# Substitutions in a minibinder against a Streptomycetaceae peptidoglycan-binding domain-containing protein

Target sequence: VPFPGVPGNGTTGGHAPAPPPDLPPDPPPAAPTTTAAPTTKPAPPPATTPAWKRCTYYSGTALTRFGQKNSRVKEVQCILRARGYNIGPAGVDGDFGADTLTEVKKFQSAHHLTVDGEVGTQTWSELRS

Starting binder sequence: QLEELKESDDPNFEKKTADTMKKNPEDFKDFKQIKISKNKSLFKFKTVNGRTEYYLLIKDKKGKWKMYLYTQ

The target is a peptidoglycan-binding domain-containing protein from Streptomycetaceae, and the binder has 72 residues. The site consists mostly of loops. Target residues R65, F66, G67, Q68 and K69 present an aromatic ring and a glycine between positive charges. Other target loops supply the acidic D95, D116 and E118, and a target helix adds L101 and K105. Below, residues belong to the binder unless labelled as the target's.

All structures and binding effects described here are computed predictions, not measurements. Each mutant is made from, and compared with, the current lead, meaning the best design so far.

## 1. L5M

L5, in strand 1, rests against target G67 and Q68 and shares a backbone hydrogen bond with target K69. L5M appears highly beneficial to predicted binding, and the mutant becomes the current lead. The binder shifts, but M5 keeps the same partners, so the contacts alone do not explain the gain. A flexible, unbranched nonpolar chain may fit this loop more closely.

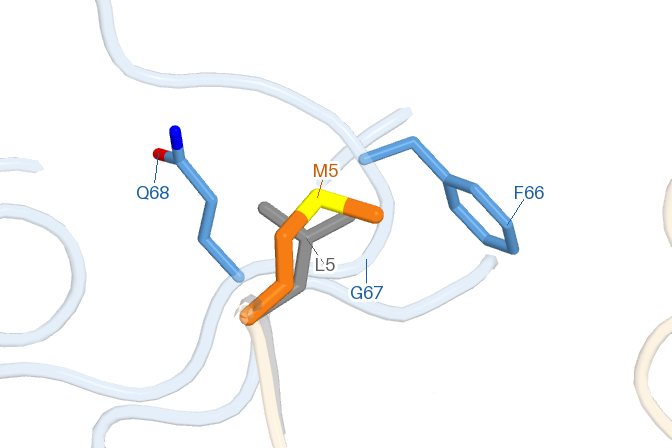
L5M near target F66, G67 and Q68, with the old binder superposed on the new pose; the old side chain is gray, the new one orange and target residues blue. The close-ups each come from a single predicted structure, whose polar contacts are dashed; the discussion ignores those that don't recur across predictions.

## 2. R51K

R51, in strand 4, forms a salt bridge with target E118 while lying near the like charge of target R65. Under R51K, the modelled interface becomes weaker, and the substitution is dropped. K51 retains the charge but has no persistent target contact. Lysine may lack the reach and hydrogen-bonding geometry that arginine offers here.

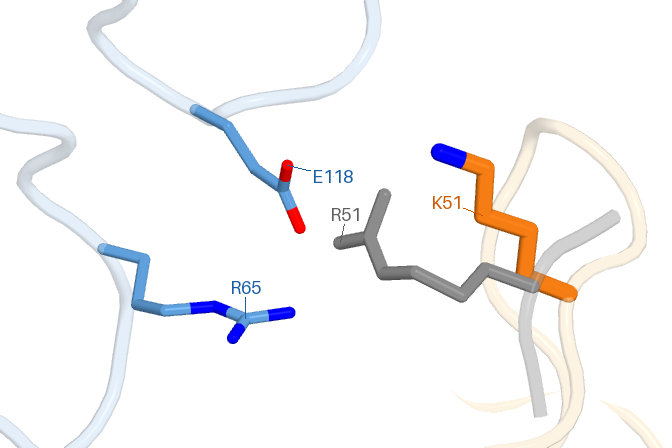
R51K with target R65 and E118.

## 3. M5I

M5 lies against target G67 and Q68, with its backbone hydrogen-bonded to that of target K69. Predicted affinity for the M5I mutant goes down, so methionine stays. I5 preserves all these contacts, which leaves the loss without a direct explanation. Isoleucine branches next to the backbone and may adapt less readily to the loop surface.

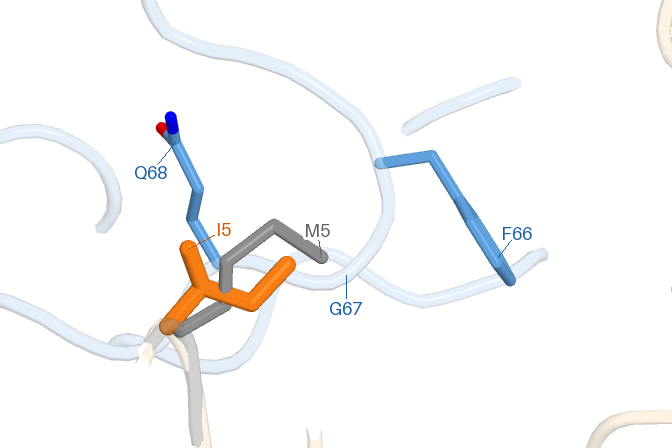
M5I beside target F66, G67 and Q68.

## 4. V48Y

V48 sits in a loop and touches target D116. With V48Y, the binder is expected to bind much less tightly, and the current lead stands. Y48 reaches target T114 as well as target D116, and the binder changes position. The large ring probably displaces the binder from a better fit, despite adding a contact.

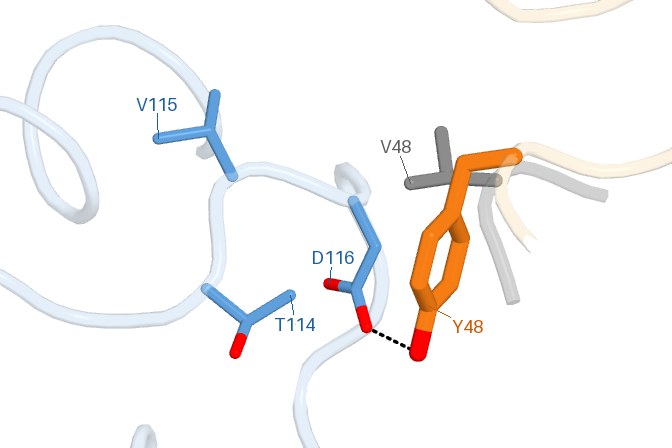
V48Y with target T114, V115 and D116.

## 5. R51W

Tryptophan replaces R51, which pairs with target E118 close to target R65. R51W is predicted to weaken affinity for the target greatly and is not retained. W51 finds no lasting partner, and the pose changes. The neutral indole cannot form a salt bridge, and its bulk may be hard to accommodate beside this charged patch.

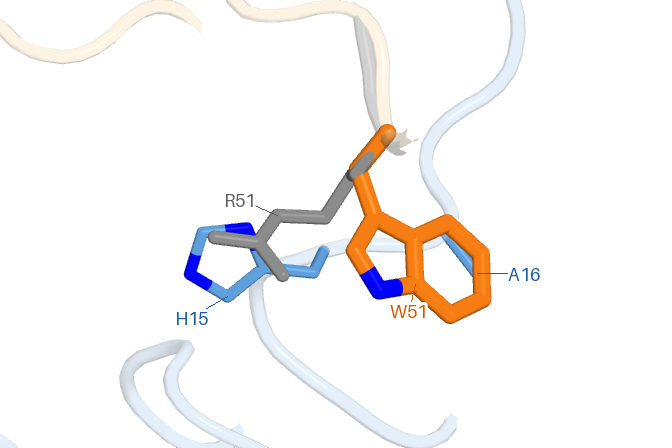
R51W with target H15 and A16, the old binder superposed on the new pose.

## 6. F28R and Y70L

Loop residue F28 nestles against target F66 and L101, whereas Y70, in strand 5, has no consistent target contact. Carrying F28R and Y70L, the binder is predicted to attach far less firmly, and both are discarded. The mutant cannot be placed reliably on the target. A charge introduced against a hydrophobic patch is a plausible cause, although an effect of Y70L cannot be excluded.

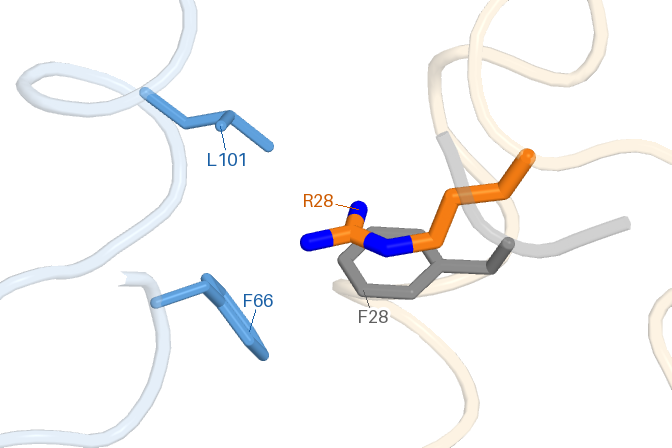
F28R with target F66 and L101.

## 7. K6Y and Y54K

K6, in strand 1, lies along target G67 and K69 and forms a salt bridge with target D95; Y54, in strand 4, has no regular partner on the target. Together, K6Y and Y54K appear strongly detrimental to computed binding, and neither is kept. No dependable binding geometry emerges. Tyrosine at position 6 forfeits the charge pairing, while Y54K could disturb the binder's fold, and the two effects cannot be separated.

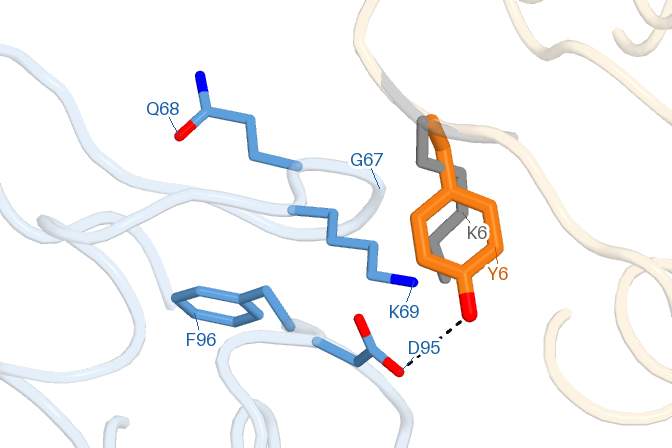
K6Y among target G67, Q68, K69, D95 and F96.

## 8. L2V and Y55N

L2, in strand 1, makes no sustained target contact, while Y55, in strand 4, hydrogen-bonds to the backbone of target F66. Under L2V and Y55N, the predicted interface becomes much weaker, leaving the current lead in place. The pose is too uncertain for contacts to be assigned. Asparagine is probably too short to replace the tyrosine hydrogen bond, though L2V may also contribute.

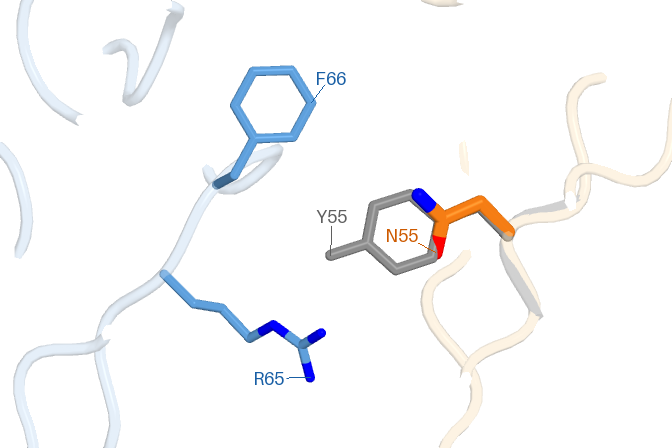
Y55N with target R65 and F66, the mutant superposed on the earlier pose.

## 9. E4K and I34R

Neither E4 in strand 1 nor I34 in strand 2 consistently touches the target. Predicted affinity for the mutant with E4K and I34R goes down, and the pair is set aside. The new side chains also lack stable contacts, but the binder moves, bringing E53 near the like charge of target E118. This repulsion may account for the loss, which cannot be assigned to either substitution alone.

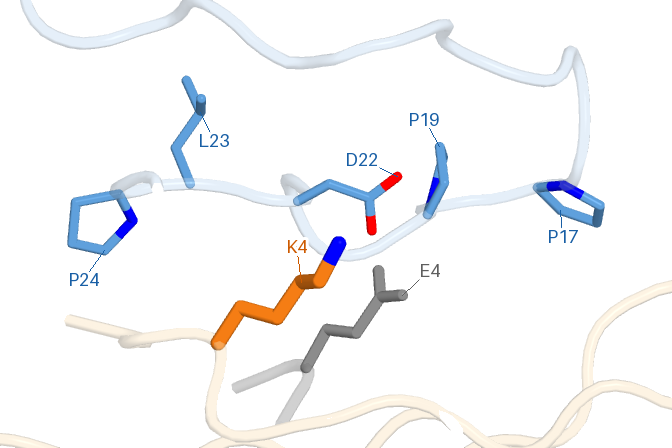
E4K with target P17, P19, D22, L23 and P24.

## 10. F28I

Isoleucine replaces the F28 ring that rests on target F66 and L101. With F28I, the binder is expected to bind far less tightly, so phenylalanine remains. The mutant has no well-defined placement on the target. Because isoleucine is also nonpolar, this patch seems to need the size or flat aromatic face of phenylalanine in addition to hydrophobicity.

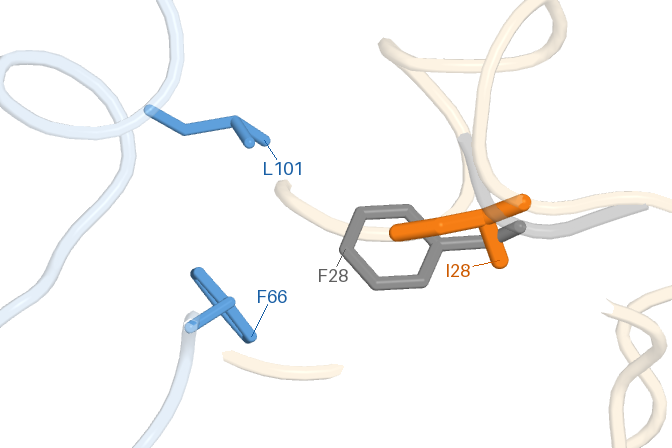
F28I with target F66 and L101, the mutant superposed on the earlier pose.

## 11. R51A

Alanine truncates R51, the salt-bridge partner of target E118 and a neighbour of target R65. R51A weakens computed affinity for the target and is not carried forward. A51 holds no stable contact, the binder shifts, and M21 loses its packing against target F66. Arginine may therefore help to orient the binder, with consequences elsewhere in the interface.

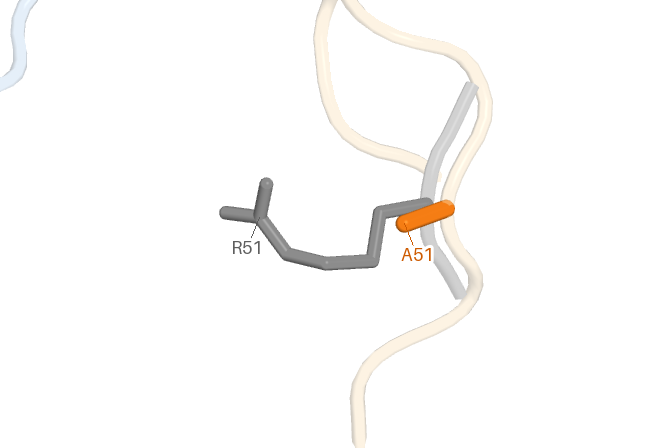
R51A, with the old binder superposed on the new pose and no target residue near enough to be drawn.

## 12. D27V and T71V

Loop residue D27 touches target L101 and K105 and forms a salt bridge with the latter; T71, in strand 5, has no persistent target contact. Carrying D27V and T71V, the binder is predicted to attach more firmly, and this mutant becomes the current lead.

In the shifted pose, V27 lies against target K105 and D116, N24 gains a hydrogen bond to target K105, and V71 remains without a partner. The new packing and hydrogen bond may outweigh the lost salt bridge, but neither substitution is tested alone.

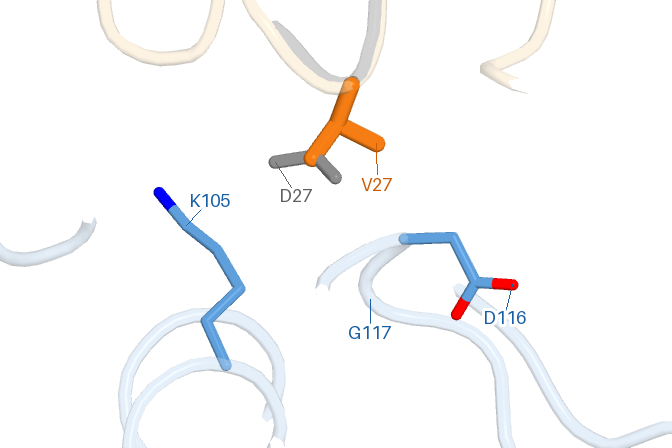
D27V with target K105, D116 and G117, the old binder superposed on the new pose.

## 13. M5N

Asparagine replaces M5, which covers target G67 and Q68 and pairs through its backbone with target K69. M5N appears severely detrimental to modelled binding and is rejected. N5 only grazes target K69, and the binder repositions so that K6 packs against target D95 and L69 against target G67. These additions do not compensate, suggesting that a short polar side chain cannot replace the nonpolar packing of methionine.

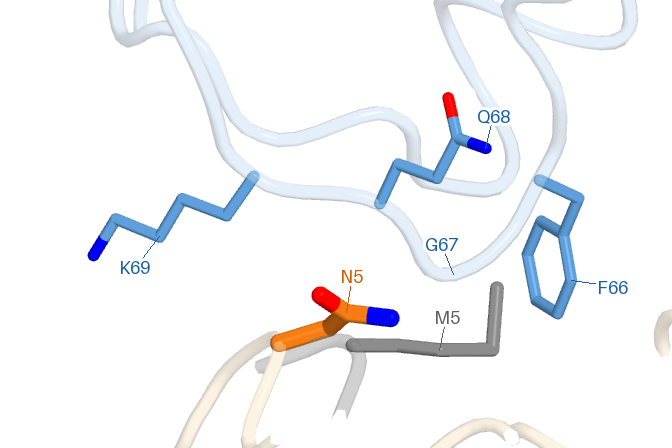
M5N beside target F66, G67, Q68 and K69.

## 14. E26D

In the current lead, loop residue E26 forms a salt bridge with target K105. Under E26D, the computed interface becomes stronger, and the mutant takes over as the current lead. D26 keeps the salt bridge, and neighbouring V27 now also touches target L101. Aspartate is one methylene shorter and may draw the loop closer to the target helix while preserving the charge pair.

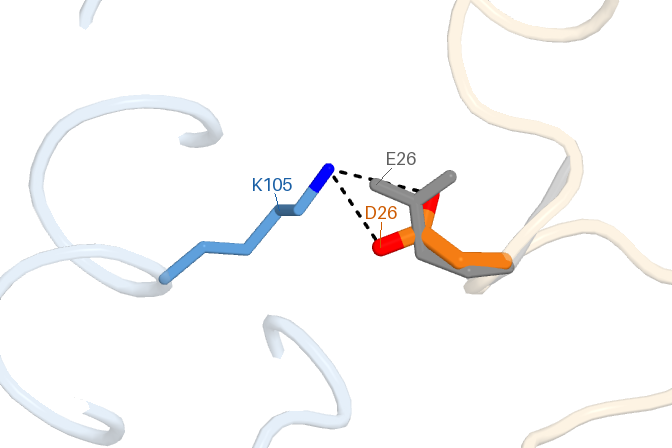
E26D with target K105, the old binder superposed on the new pose.

## 15. K6E

This substitution reverses the charge of K6, which contacts target G67 and K69 and pairs with target D95. Predicted affinity for the K6E mutant goes down sharply, and lysine is retained. No reliable bound arrangement is obtained. Glutamate probably turns attraction to target D95 into repulsion, consistent with a need for positive charge here.

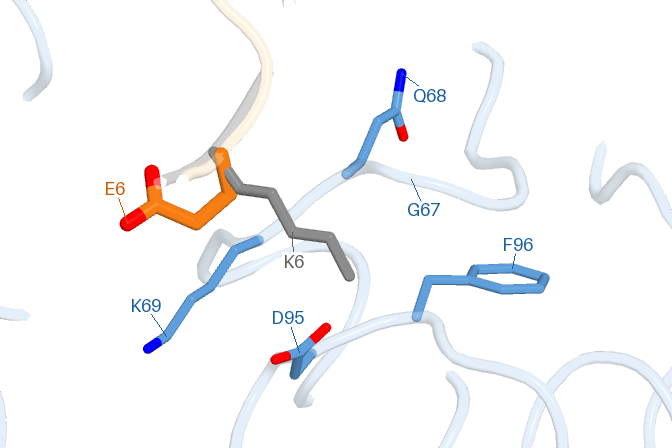
K6E among target G67, Q68, K69, D95 and F96, the mutant superposed on the earlier pose.

## 16. M67F

Binder M67, in strand 5, sits against target G67. With M67F, the binder is expected to bind much less tightly, and the current lead is unchanged. The position of the mutant on the target is uncertain. Glycine allows a close approach to the target backbone, where a rigid ring may fit poorly in the space occupied by pliable methionine.

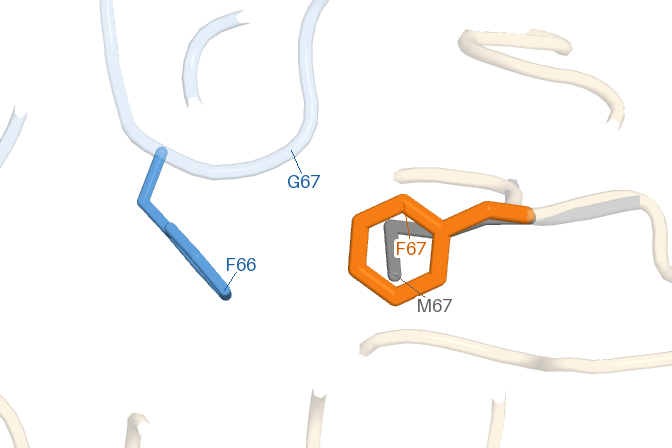
M67F with target F66 and G67, the mutant superposed on the earlier pose.

## 17. E7D and D60G

E7 in strand 1 and D60 in strand 4 both lack regular target contacts. E7D with D60G leaves predicted affinity about as it is, and the pair is not adopted. Neither new residue engages the target.

Elsewhere, K6 gains a backbone hydrogen bond with target G67 and packing against target D95, while M5 loses its backbone bond with target K69. R51 loses its salt bridge to target E118, which now lies near the like-charged E53. These changes may offset one another, and they suggest that neither lost bond is indispensable.

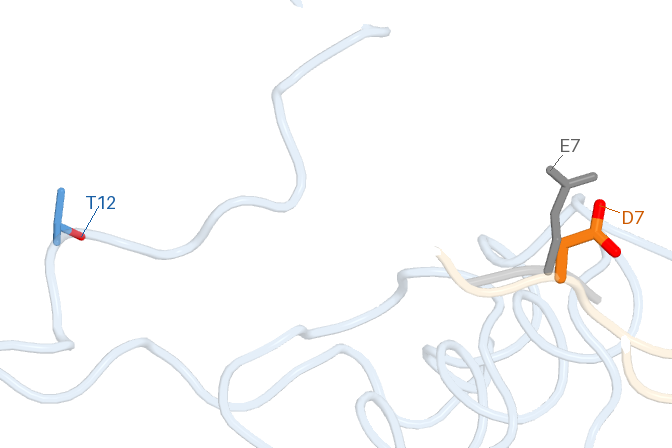
E7D with target T12.

## 18. K64L

K64, in strand 5, has no lasting contact with the target. Carrying K64L, the binder is predicted to attach with roughly equal firmness, so the current lead is kept. The pose moves, but L64 likewise finds no partner, which probably explains why removing the charge matters little.

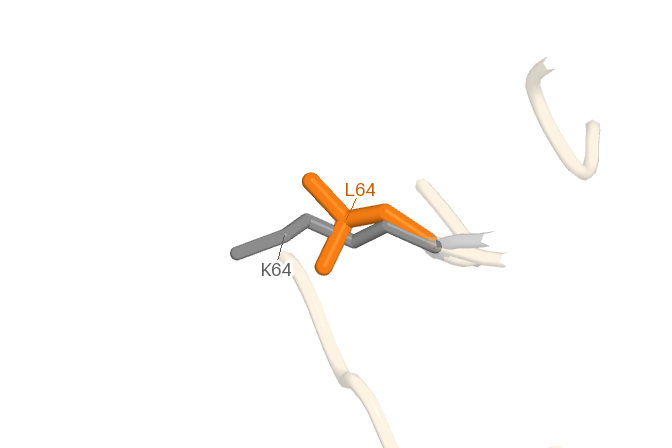
K64L, with the old binder superposed on the new pose and no target residue close enough to show.

## Final design and interface preferences

The best design overall is mutant 14, which carries L5M, E26D, D27V and T71V. It is predicted to bind far better than the starting design, and its interface is modelled with confidence.

Final binder sequence: QLEEMKESDDPNFEKKTADTMKKNPDVFKDFKQIKISKNKSLFKFKTVNGRTEYYLLIKDKKGKWKMYLYVQ

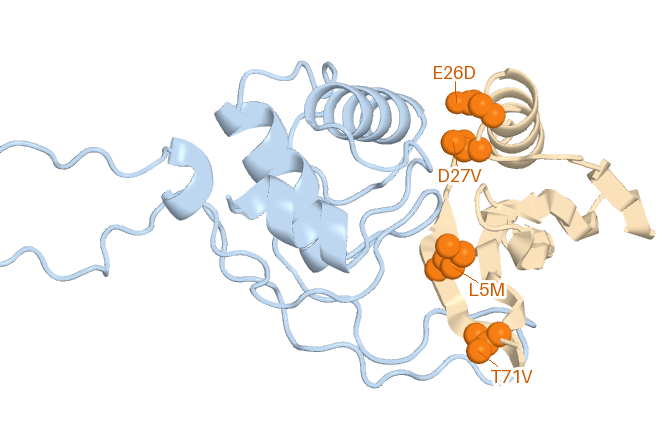
The final complex, with the target pale blue, the binder pale orange and side chains that differ from the start as orange spheres.

The predictions favor close, largely nonpolar packing around target F66, G67 and Q68. Methionine is preferred to leucine, isoleucine and asparagine at binder position 5, and to phenylalanine at position 67. Position 28 favors an aromatic phenylalanine against target F66 and L101. T17, T20, M21 and Y55 also surround target F66, with Y55 bonding to its backbone, although none is tested alone.

Around this centre, the predictions favor complementary charges: lysine at position 6 for target D95, arginine at 51 near target E118, and a short acidic side chain at 26 for target K105. E53 pairs with target R65, and V27, introduced together with V71, adds packing against the target helix. They disfavor large aromatic replacements at positions 48, 51 and 67, charge reversal at 6, a short polar residue at 5, and loss of the ring at 28.